Engineer: The target is a calcium-binding protein from Streptomyces: MPDVIQDKCDRLFALYDTDGNGHLDHEDVTLMVDRILAGSNVPADSPKAAALAAEYDAWWQSLLAHADVNGDGVITREEFRATMGGRALDDPALQGTVRKAVDAVFSALDSDDDHEIPASVLVAMFTRGGLSQDDATEAASVFDLDGDGTITREEYATRWLDFFTTDDPDSPANRILGNLA

The starting minibinder is: SESEKLLKQFEKSVDILEDILENIKEEPKKNGSDEFSDEQFQAIFLIHIHLFMSAFLVIAHLSRSQ

Backbone model:
């Protein structure tokens, strides 16, 4: 039986490994910060940019401490898979923090603040994030629970929380980042 | 504990990135357009993936603590 948590970890690794070289290193982290700043119109020499960079550096050090088995400052796909696999999320405090994170992203996408977003907005976000059109369409369809072309805040939050809390390999929530193959 | 430190780190990450997300959201309103640029969509996506990765790190650490 495939390990659903491992498959989710593999997908996340692939999204971070922007060079496709099978390794995560500090340059990947720096690139992500630069791209976020460019898309947010936050000046690189501002307090917000410094806070973002510091958060990513702290996160990177925590990831290295957890996953860098041989201590060389680089995390391979194999090291990531071996150390980041766990069990389904069952901690209520962590679920609450995940929900807060999901709500923040939804609010940003909900440009007119009416608590719904078009599915096409998610397709756009996913494709600009590097997913293929097919994967982006698949991912967006998972959130549209009633198939009406719009996604409510609760539909969005439900699917993301399901993504973390399920260990069922047949759950639709497994496809919110596209196909896991 | 180490688990508490990682959870607090994740909570701080959410706060910082929420502030960045609010900044991104305001840009279309200034332009008189309701469409995000490619760069804005990419930034939102990268923030989303980072928040996911941060959650997995906490989950992975909690799994080892057992």
């Amino acid at each position: 039986m495939p390990d659903v948590i491992q498959d989710k970890c593999d997908r996340l690794f692939a999204l971070y490994d922007t060079d496709g070289n099978g390794h995560l290193d500090h340059e990947d982290v720096t690139l992500m910060v630069d791209r976020i700043l460019a898309g947010s119109n936050v000046p690189a020499d501002s307090p917000k940019a410094a806070a973002l960079a510091a958060e990513y550096d702290a996160w990177w050090q925590s990831l290295l401490a957890h996953a860098d088995v041989n201590g060389d400052g680089v995390i391979t796909r194999e090291e990531f898979r071996a150390t980041m696999g766990g069990r389904a999320l069952d901690d209520p405090a962590l679920q609450g923090t995940v929900r807060k994170a999901v709500d923040a992203v939804f609010s940003a996408l909900d440009s007119d603040d009416d608590h719904e977003i078009p599915a096409s907005v998610l397709v756009a976000m996913f494709t600009r994030g590097g997913l293929s059109q097919d994967d982006a369409t698949e991912a967006a369809s998972v959130f549209d629970l009633d198939g009406d072309g719009t996604i409510t805040r609760e539909e969005y939050a439900t699917r993301w929380l399901d993504f973390f809390t399920t260990d069922d390999p047949d759950s639709p929530a497994n496809r919110i980042l596209g196909n896991l193959a | 504990s180490e688990s508490e430190k990682l959870l607090k780190q994740f909570e701080k990450s959410v706060d910082i990135l929420e502030d960045i997300l609010e900044n991104i959201k305001e840009e279309p309103k200034k332009n008189g357009s309701d469409e995000f640029s490619d760069e804005q969509f990419q930034a939102i996506f990268l923030i989303h993936i980072h928040l996911f990765m941060s959650a997995f790190l906490v989950i992975a650490h909690l799994s080892r603590s057992q």

Analyst: Every structure and every effect on binding discussed here is a computational prediction, not a measurement.

Engineer: Do Ile16Met, Ala43Gly and Phe56Met together leave binding unchanged?

Analyst: Yes, predicted binding is about the same, so the starting design remains the template, our best so far. On the binder's first helix, Met16 adds target Leu52. On the second, Gly43 only grazes the target, while Met56 trades target Lys8, Cys9 and Phe163 for Met84. Gains and losses may cancel.

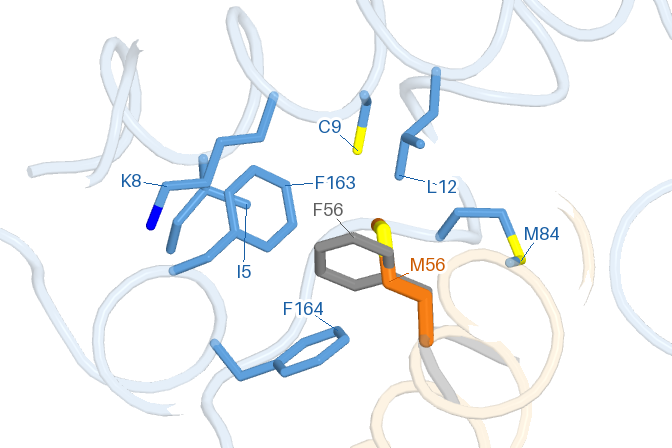
Phe56Met is shown near target Leu12, Met84 and Phe164, with the old side chain gray, the new one orange and target residues blue. These views use one predicted model apiece and draw its polar contacts as dashes; the text goes by what most predictions agree on, which may be fewer bonds.

Engineer: Would Leu17Arg, Phe52Leu and Phe56Leu be a step backward?

Analyst: No, the prediction is more like standing still. Arg17 forms a salt bridge with target Glu55, while binder His50 loses its hydrogen bond to that residue. Both leucines let go of target Phe163 but touch Leu12 and Phe164, suggesting this hydrophobic patch does not require aromatic partners.

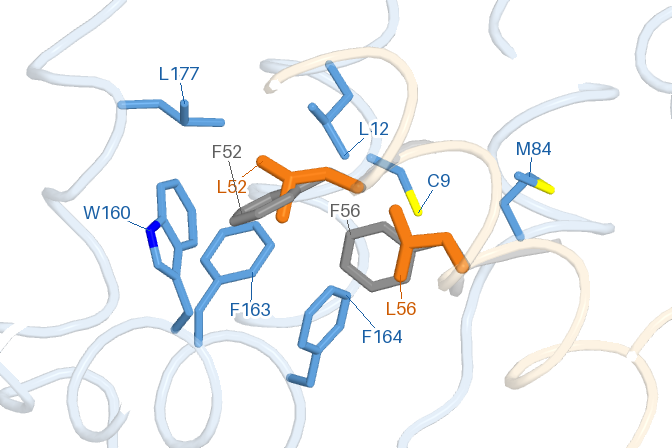
Phe56Leu and Phe52Leu are shown with target Leu12, Trp160, Phe163 and Phe164.

Engineer: Imagine the template with Leu6Val, Leu17Asn and Asn23Gln. How would its affinity compare?

Analyst: Predicted affinity is comparable. Val6 loses a marginal contact, and Asn17 hydrogen-bonds to target Tyr56. The longer Gln23 swaps a hydrogen bond with the target's Ser40 backbone for bonds to the Asn41 backbone and Lys48, while binder Asp19 loses its salt bridge to that lysine.

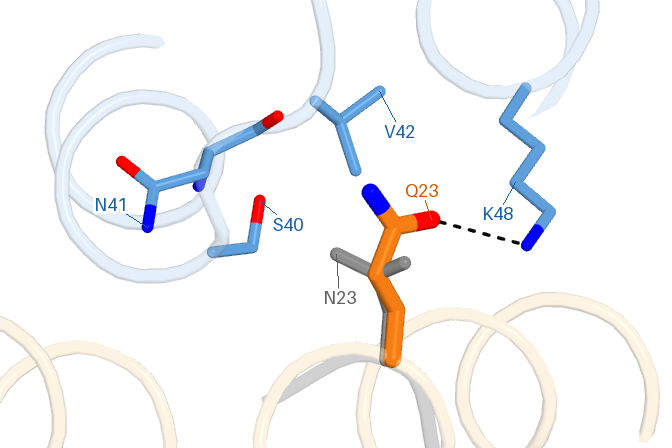
Asn23Gln is shown with target Ser40, Asn41, Val42 and Lys48.

Engineer: Is a variant with Leu21Ile, Glu27Ile and Phe52Tyr likely to gain or lose affinity?

Analyst: Likely neither, by the prediction. Ile21 keeps leucine's contacts with target Ala104, Val105 and Ala108, and Ile27 adds target Ser40. Tyr52 still lies against the target's Trp160, Phe163 and Phe164, so the packing changes little.

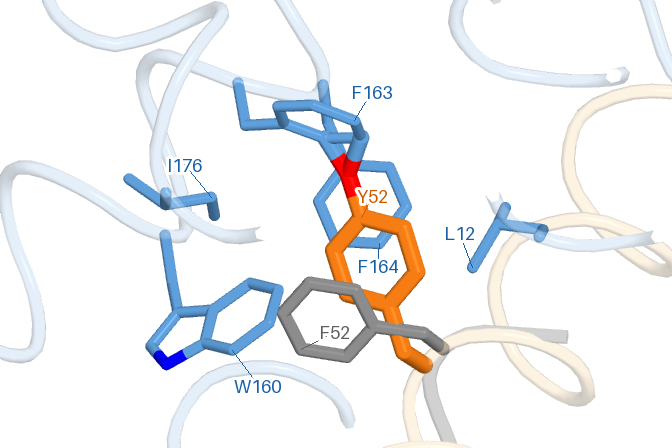
Phe52Tyr is shown with target Leu12, Trp160, Phe163 and Phe164.

Engineer: Do Glu39Asp, Phe41Leu and Phe52Ile do anything to binding at all?

Analyst: Not really, they are predicted to be neutral. Binder position 39 remains peripheral, and Leu41 covers target Ala124, Met125 and Arg128 as phenylalanine does. Ile52 exchanges target Phe163 and Ile176 for Leu12. Smaller hydrophobic side chains seem adequate at both sites.

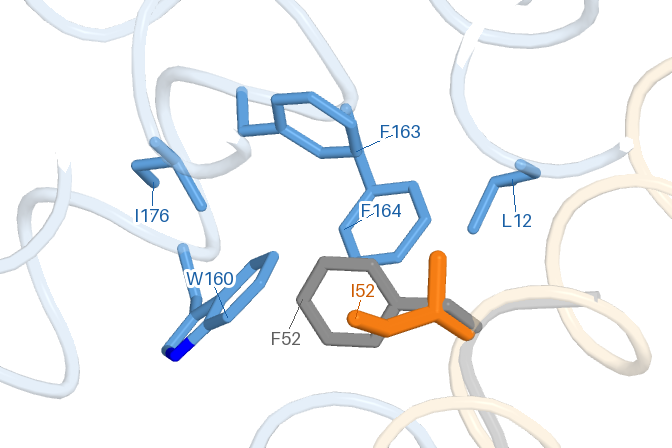
Phe52Ile is shown with target Leu12, Trp160, Phe163 and Phe164.

Engineer: Do Phe10Trp, Phe45Lys and Phe52Leu leave binding unchanged?

Analyst: No, predicted binding goes down. Trp10 retains target Leu94, Thr97 and Val98, and Leu52 packs as in the neutral second step. Lys45 hydrogen-bonds to the target's Gly129 backbone but abandons Leu15, Met125, Phe126 and Leu131. A charge at this greasy site is a plausible cause, though it is not tested alone.

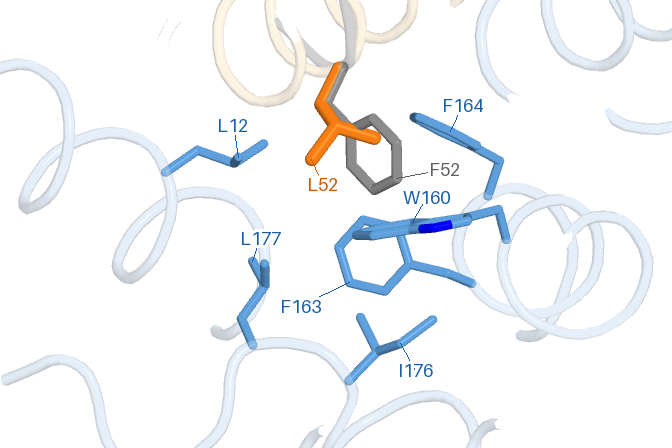
Phe52Leu is shown with target Leu12, Trp160, Phe163 and Phe164.

Engineer: Would Ala43Leu, His48Gln and Phe56Met set the binder back?

Analyst: No, they are a predicted step forward, and all three enter the template. Leu43 adds target Arg35 to Ile36 and Gly39. Gln48 keeps histidine's hydrogen bond to target Tyr156 and its packing against Val105 and Trp160, though not the hydrogen bond to Trp160. Flexible Met56 lies between target Leu12 and Met84. It also appears in the neutral first step, and no single mutation can take the credit.

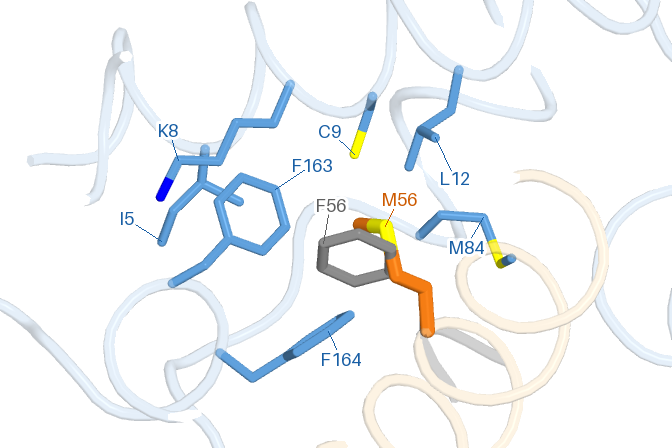
Phe56Met is shown with target Leu12, Met84, Phe163 and Phe164.

Engineer: Suppose the new template carries Leu7Pro, Val14Ala and Asp38Leu. How does its affinity compare?

Analyst: It is predicted to be lower. Pro7 loses target Ala93 and Leu94, and proline may also distort the first helix. Ala14 falls short of target Lys100 and Ala101. Leu38 still touches target Arg128 but cannot form aspartate's salt bridge. Any of these could contribute.

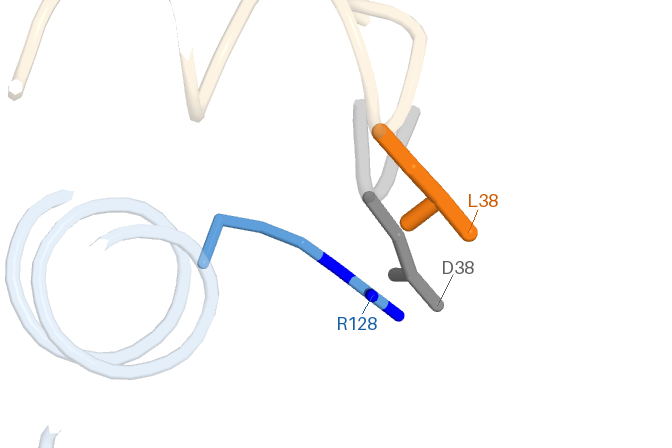
Asp38Leu is shown beside target Arg128.

Engineer: Are Leu21Trp, His50Asn and Phe52Tyr likely to gain or lose affinity?

Analyst: They are predicted to lose a great deal. Trp21 keeps target Ala108 but loses Ala104 and Val105, perhaps being too bulky for a site that accepts leucine and isoleucine. Asn50 retains the hydrogen bond to target Tyr16 but gives up the one to Glu55 and the packing against Trp59. Tyr52 hydrogen-bonds to target Trp160 and is tolerated in step four, which casts more suspicion on the other two.

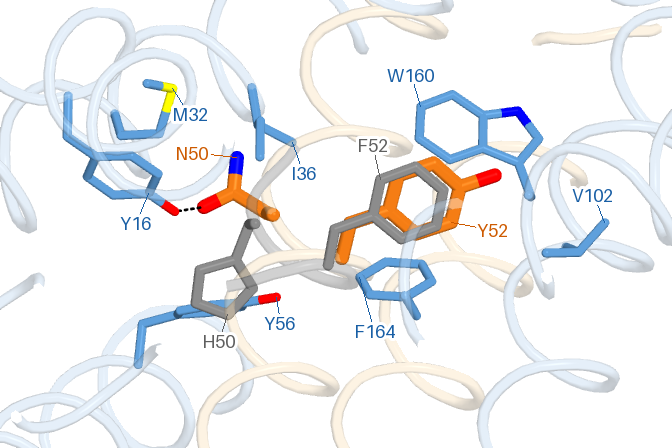
His50Asn and Phe52Tyr are shown with target Tyr16, Met32, Tyr56, Trp160 and Phe164.

Engineer: Do Glu11Asp, Ile16Pro and Met56Arg affect binding at all?

Analyst: Yes, they weaken it in the prediction. Asp11 gains a hydrogen bond to target Thr97 and a salt bridge to Lys100. Arg56 leaves target Leu12 and hydrogen-bonds to the backbone of Met84, Gly86 and Phe164. Pro16 loses target Leu52. A mid-helix proline, or a charge among hydrophobic residues, may outweigh the new bonds.

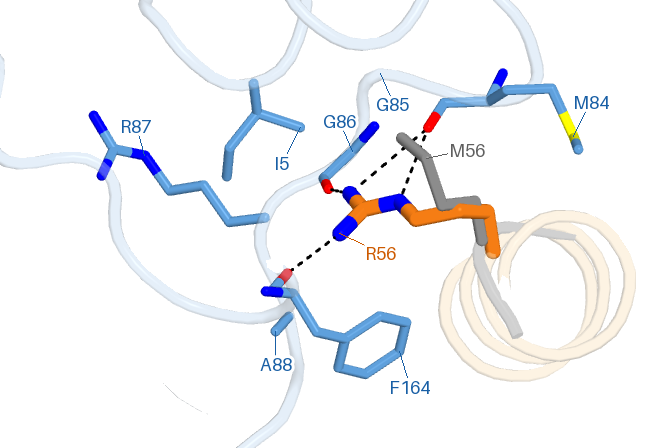
Met56Arg is shown with target Met84, Gly86 and Phe164.

Engineer: Does binding stay the same with Phe10Trp, Leu17Met and Ile44Val?

Analyst: No, it is predicted to fall. Each keeps its target partners: Leu94, Thr97 and Val98 for Trp10, Leu52 and Tyr56 for Met17, and Leu109 and Met125 for Val44. Those contacts do not explain the drop. However, binder Leu7 and Glu11 lose their packing, so the larger ring may crowd them. Trp10 also features in the weaker sixth step.

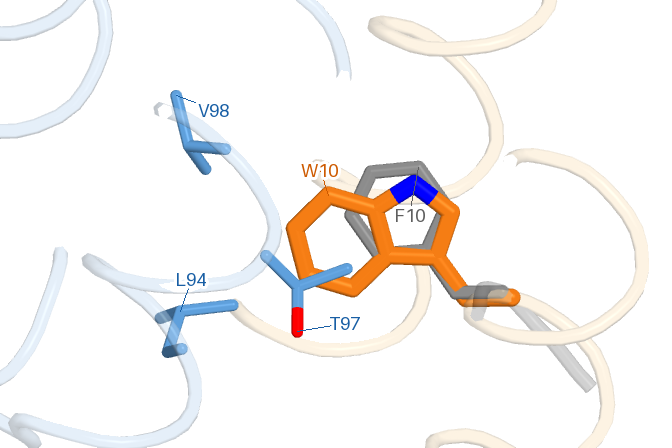
Phe10Trp is shown with target Leu94, Thr97 and Val98.

Engineer: Would Glu11Gln, Leu43Ala and Phe52Thr be a step backward?

Analyst: No, predicted binding improves, and this becomes the template. Gln11 adds a hydrogen bond to target Thr97. Ala43 restores the original residue and gives up target Arg35, so leucine seems dispensable there. Thr52 loses target Val102, keeps Trp160 and Phe164, and gains Leu12 and Phe163. A compact side chain may let the helix settle better, though its share of the gain is unknown.

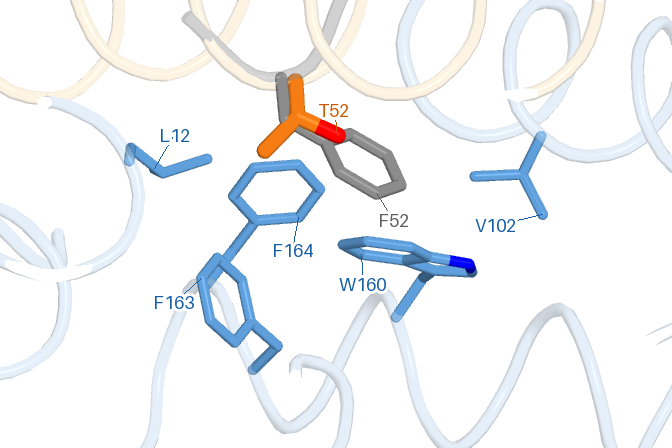
Phe52Thr is shown with target Leu12, Val102, Trp160, Phe163 and Phe164.

Engineer: Picture that template with Leu6Pro, Asp34Glu and Leu62Asp. How would affinity compare?

Analyst: The computed affinity is lower. All three original residues merely brush the target, and Pro6 and the loop residue Glu34 make no lasting contact. Asp62 brings its negative charge near target Asp91, which probably repels it. Pro6 may also disturb the helix, as binder Glu2 loses its hydrogen bond to target His66.

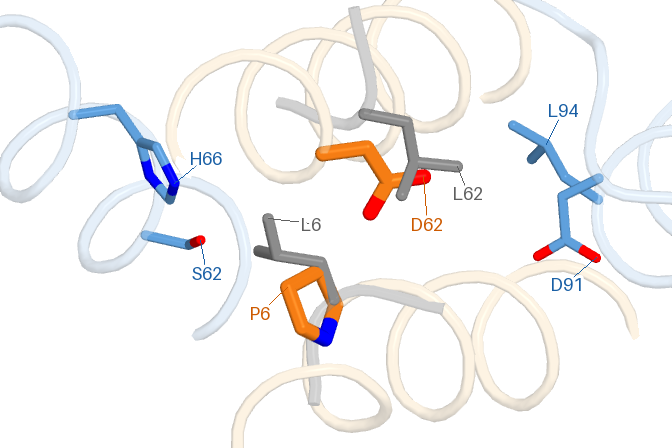
Leu62Asp and Leu6Pro are shown with target Ser62, His66, Asp91 and Leu94.

Engineer: Should Glu27Val, Phe45Glu and Leu57Thr gain or lose affinity?

Analyst: They are expected to lose it. Binder position 27 stays marginal. Glu45 loses target Leu15 and puts a charge against Met125 and Phe126, echoing the lysine in step six. Thr57 hydrogen-bonds to target Trp59 but surrenders leucine's packing against Ser62, Leu63, His66 and Met84. Both sites probably prefer hydrophobic bulk.

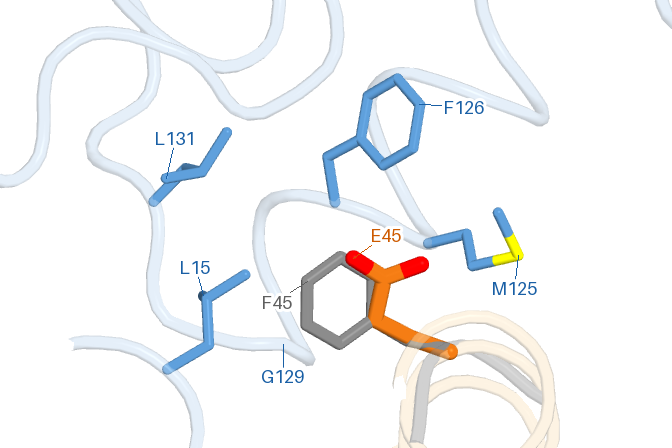
Phe45Glu is shown with target Leu15, Met125, Phe126 and Gly129.

Engineer: Do Asn23Val, Gln42Glu and Ile49Leu do anything to binding?

Analyst: Not really, the prediction is neutral and the template stays. Val23 trades the hydrogen bond to the target's Ser40 backbone for packing against Val42 and Lys48. Glu42 gains a salt bridge with target Arg35, while Leu49 keeps target Leu15 and Tyr16 but loses Leu12.

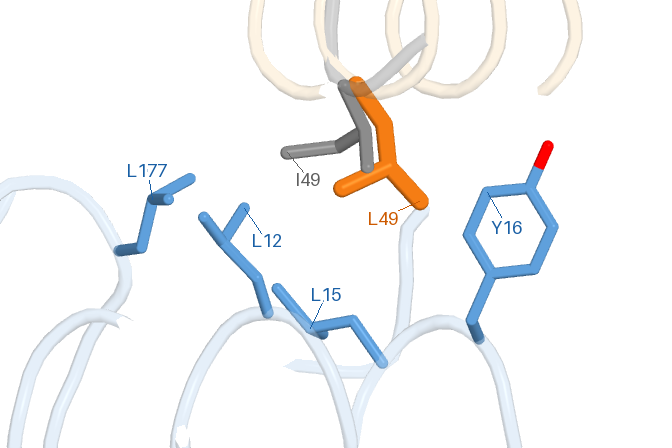
Ile49Leu is shown with target Leu12, Leu15 and Tyr16.

Engineer: Which design comes out best overall?

Analyst: The template from step twelve, predicted to bind better than the start and carrying Glu11Gln, His48Gln, Phe52Thr and Phe56Met: SESEKLLKQFQKSVDILEDILENIKEEPKKNGSDEFSDEQFQAIFLIQIHLTMSAMLVIAHLSRSQ

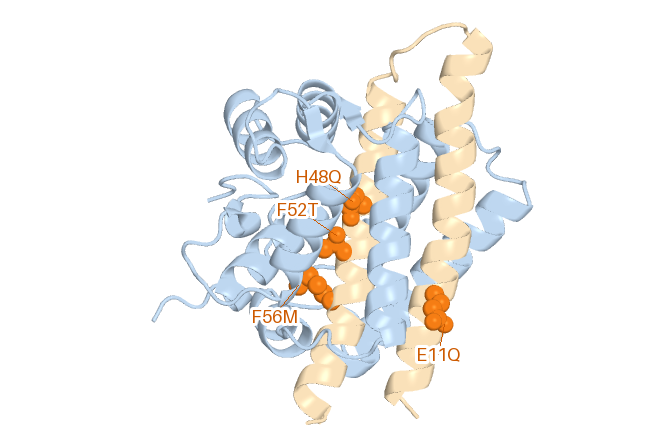
The final complex shows the target in pale blue, the binder in pale orange and side chains that differ from the start as orange spheres.

Engineer: What does this target want from a binder?

Analyst: The predictions favor two intact helices with a largely hydrophobic contact face, although the mutations come in groups, so individual preferences are inferences. On the binder's first helix, they favor Leu7 and Phe10 against target Leu94, Val14 against Ala101, and leucine or isoleucine at 21 against Val105. On the second, they favor Phe45 against target Met125 and Phe126, and Leu57 against Leu63 and Met84. The target patch around Leu12 and Phe164 accepts varied uncharged residues at binder positions 52 and 56, with threonine and methionine in the best design.

The favored polar pairings are binder Gln48 with target Tyr156, binder His50 with target Tyr16 and Glu55, binder Gln11 with target Thr97, and binder Asp38 with target Arg128. Extra hydrogen bonds or salt bridges do not reliably help. The predictions argue against proline in the first helix, tryptophan at binder positions 10 and 21, charges at 45 and 56, and an acidic residue facing target Asp91.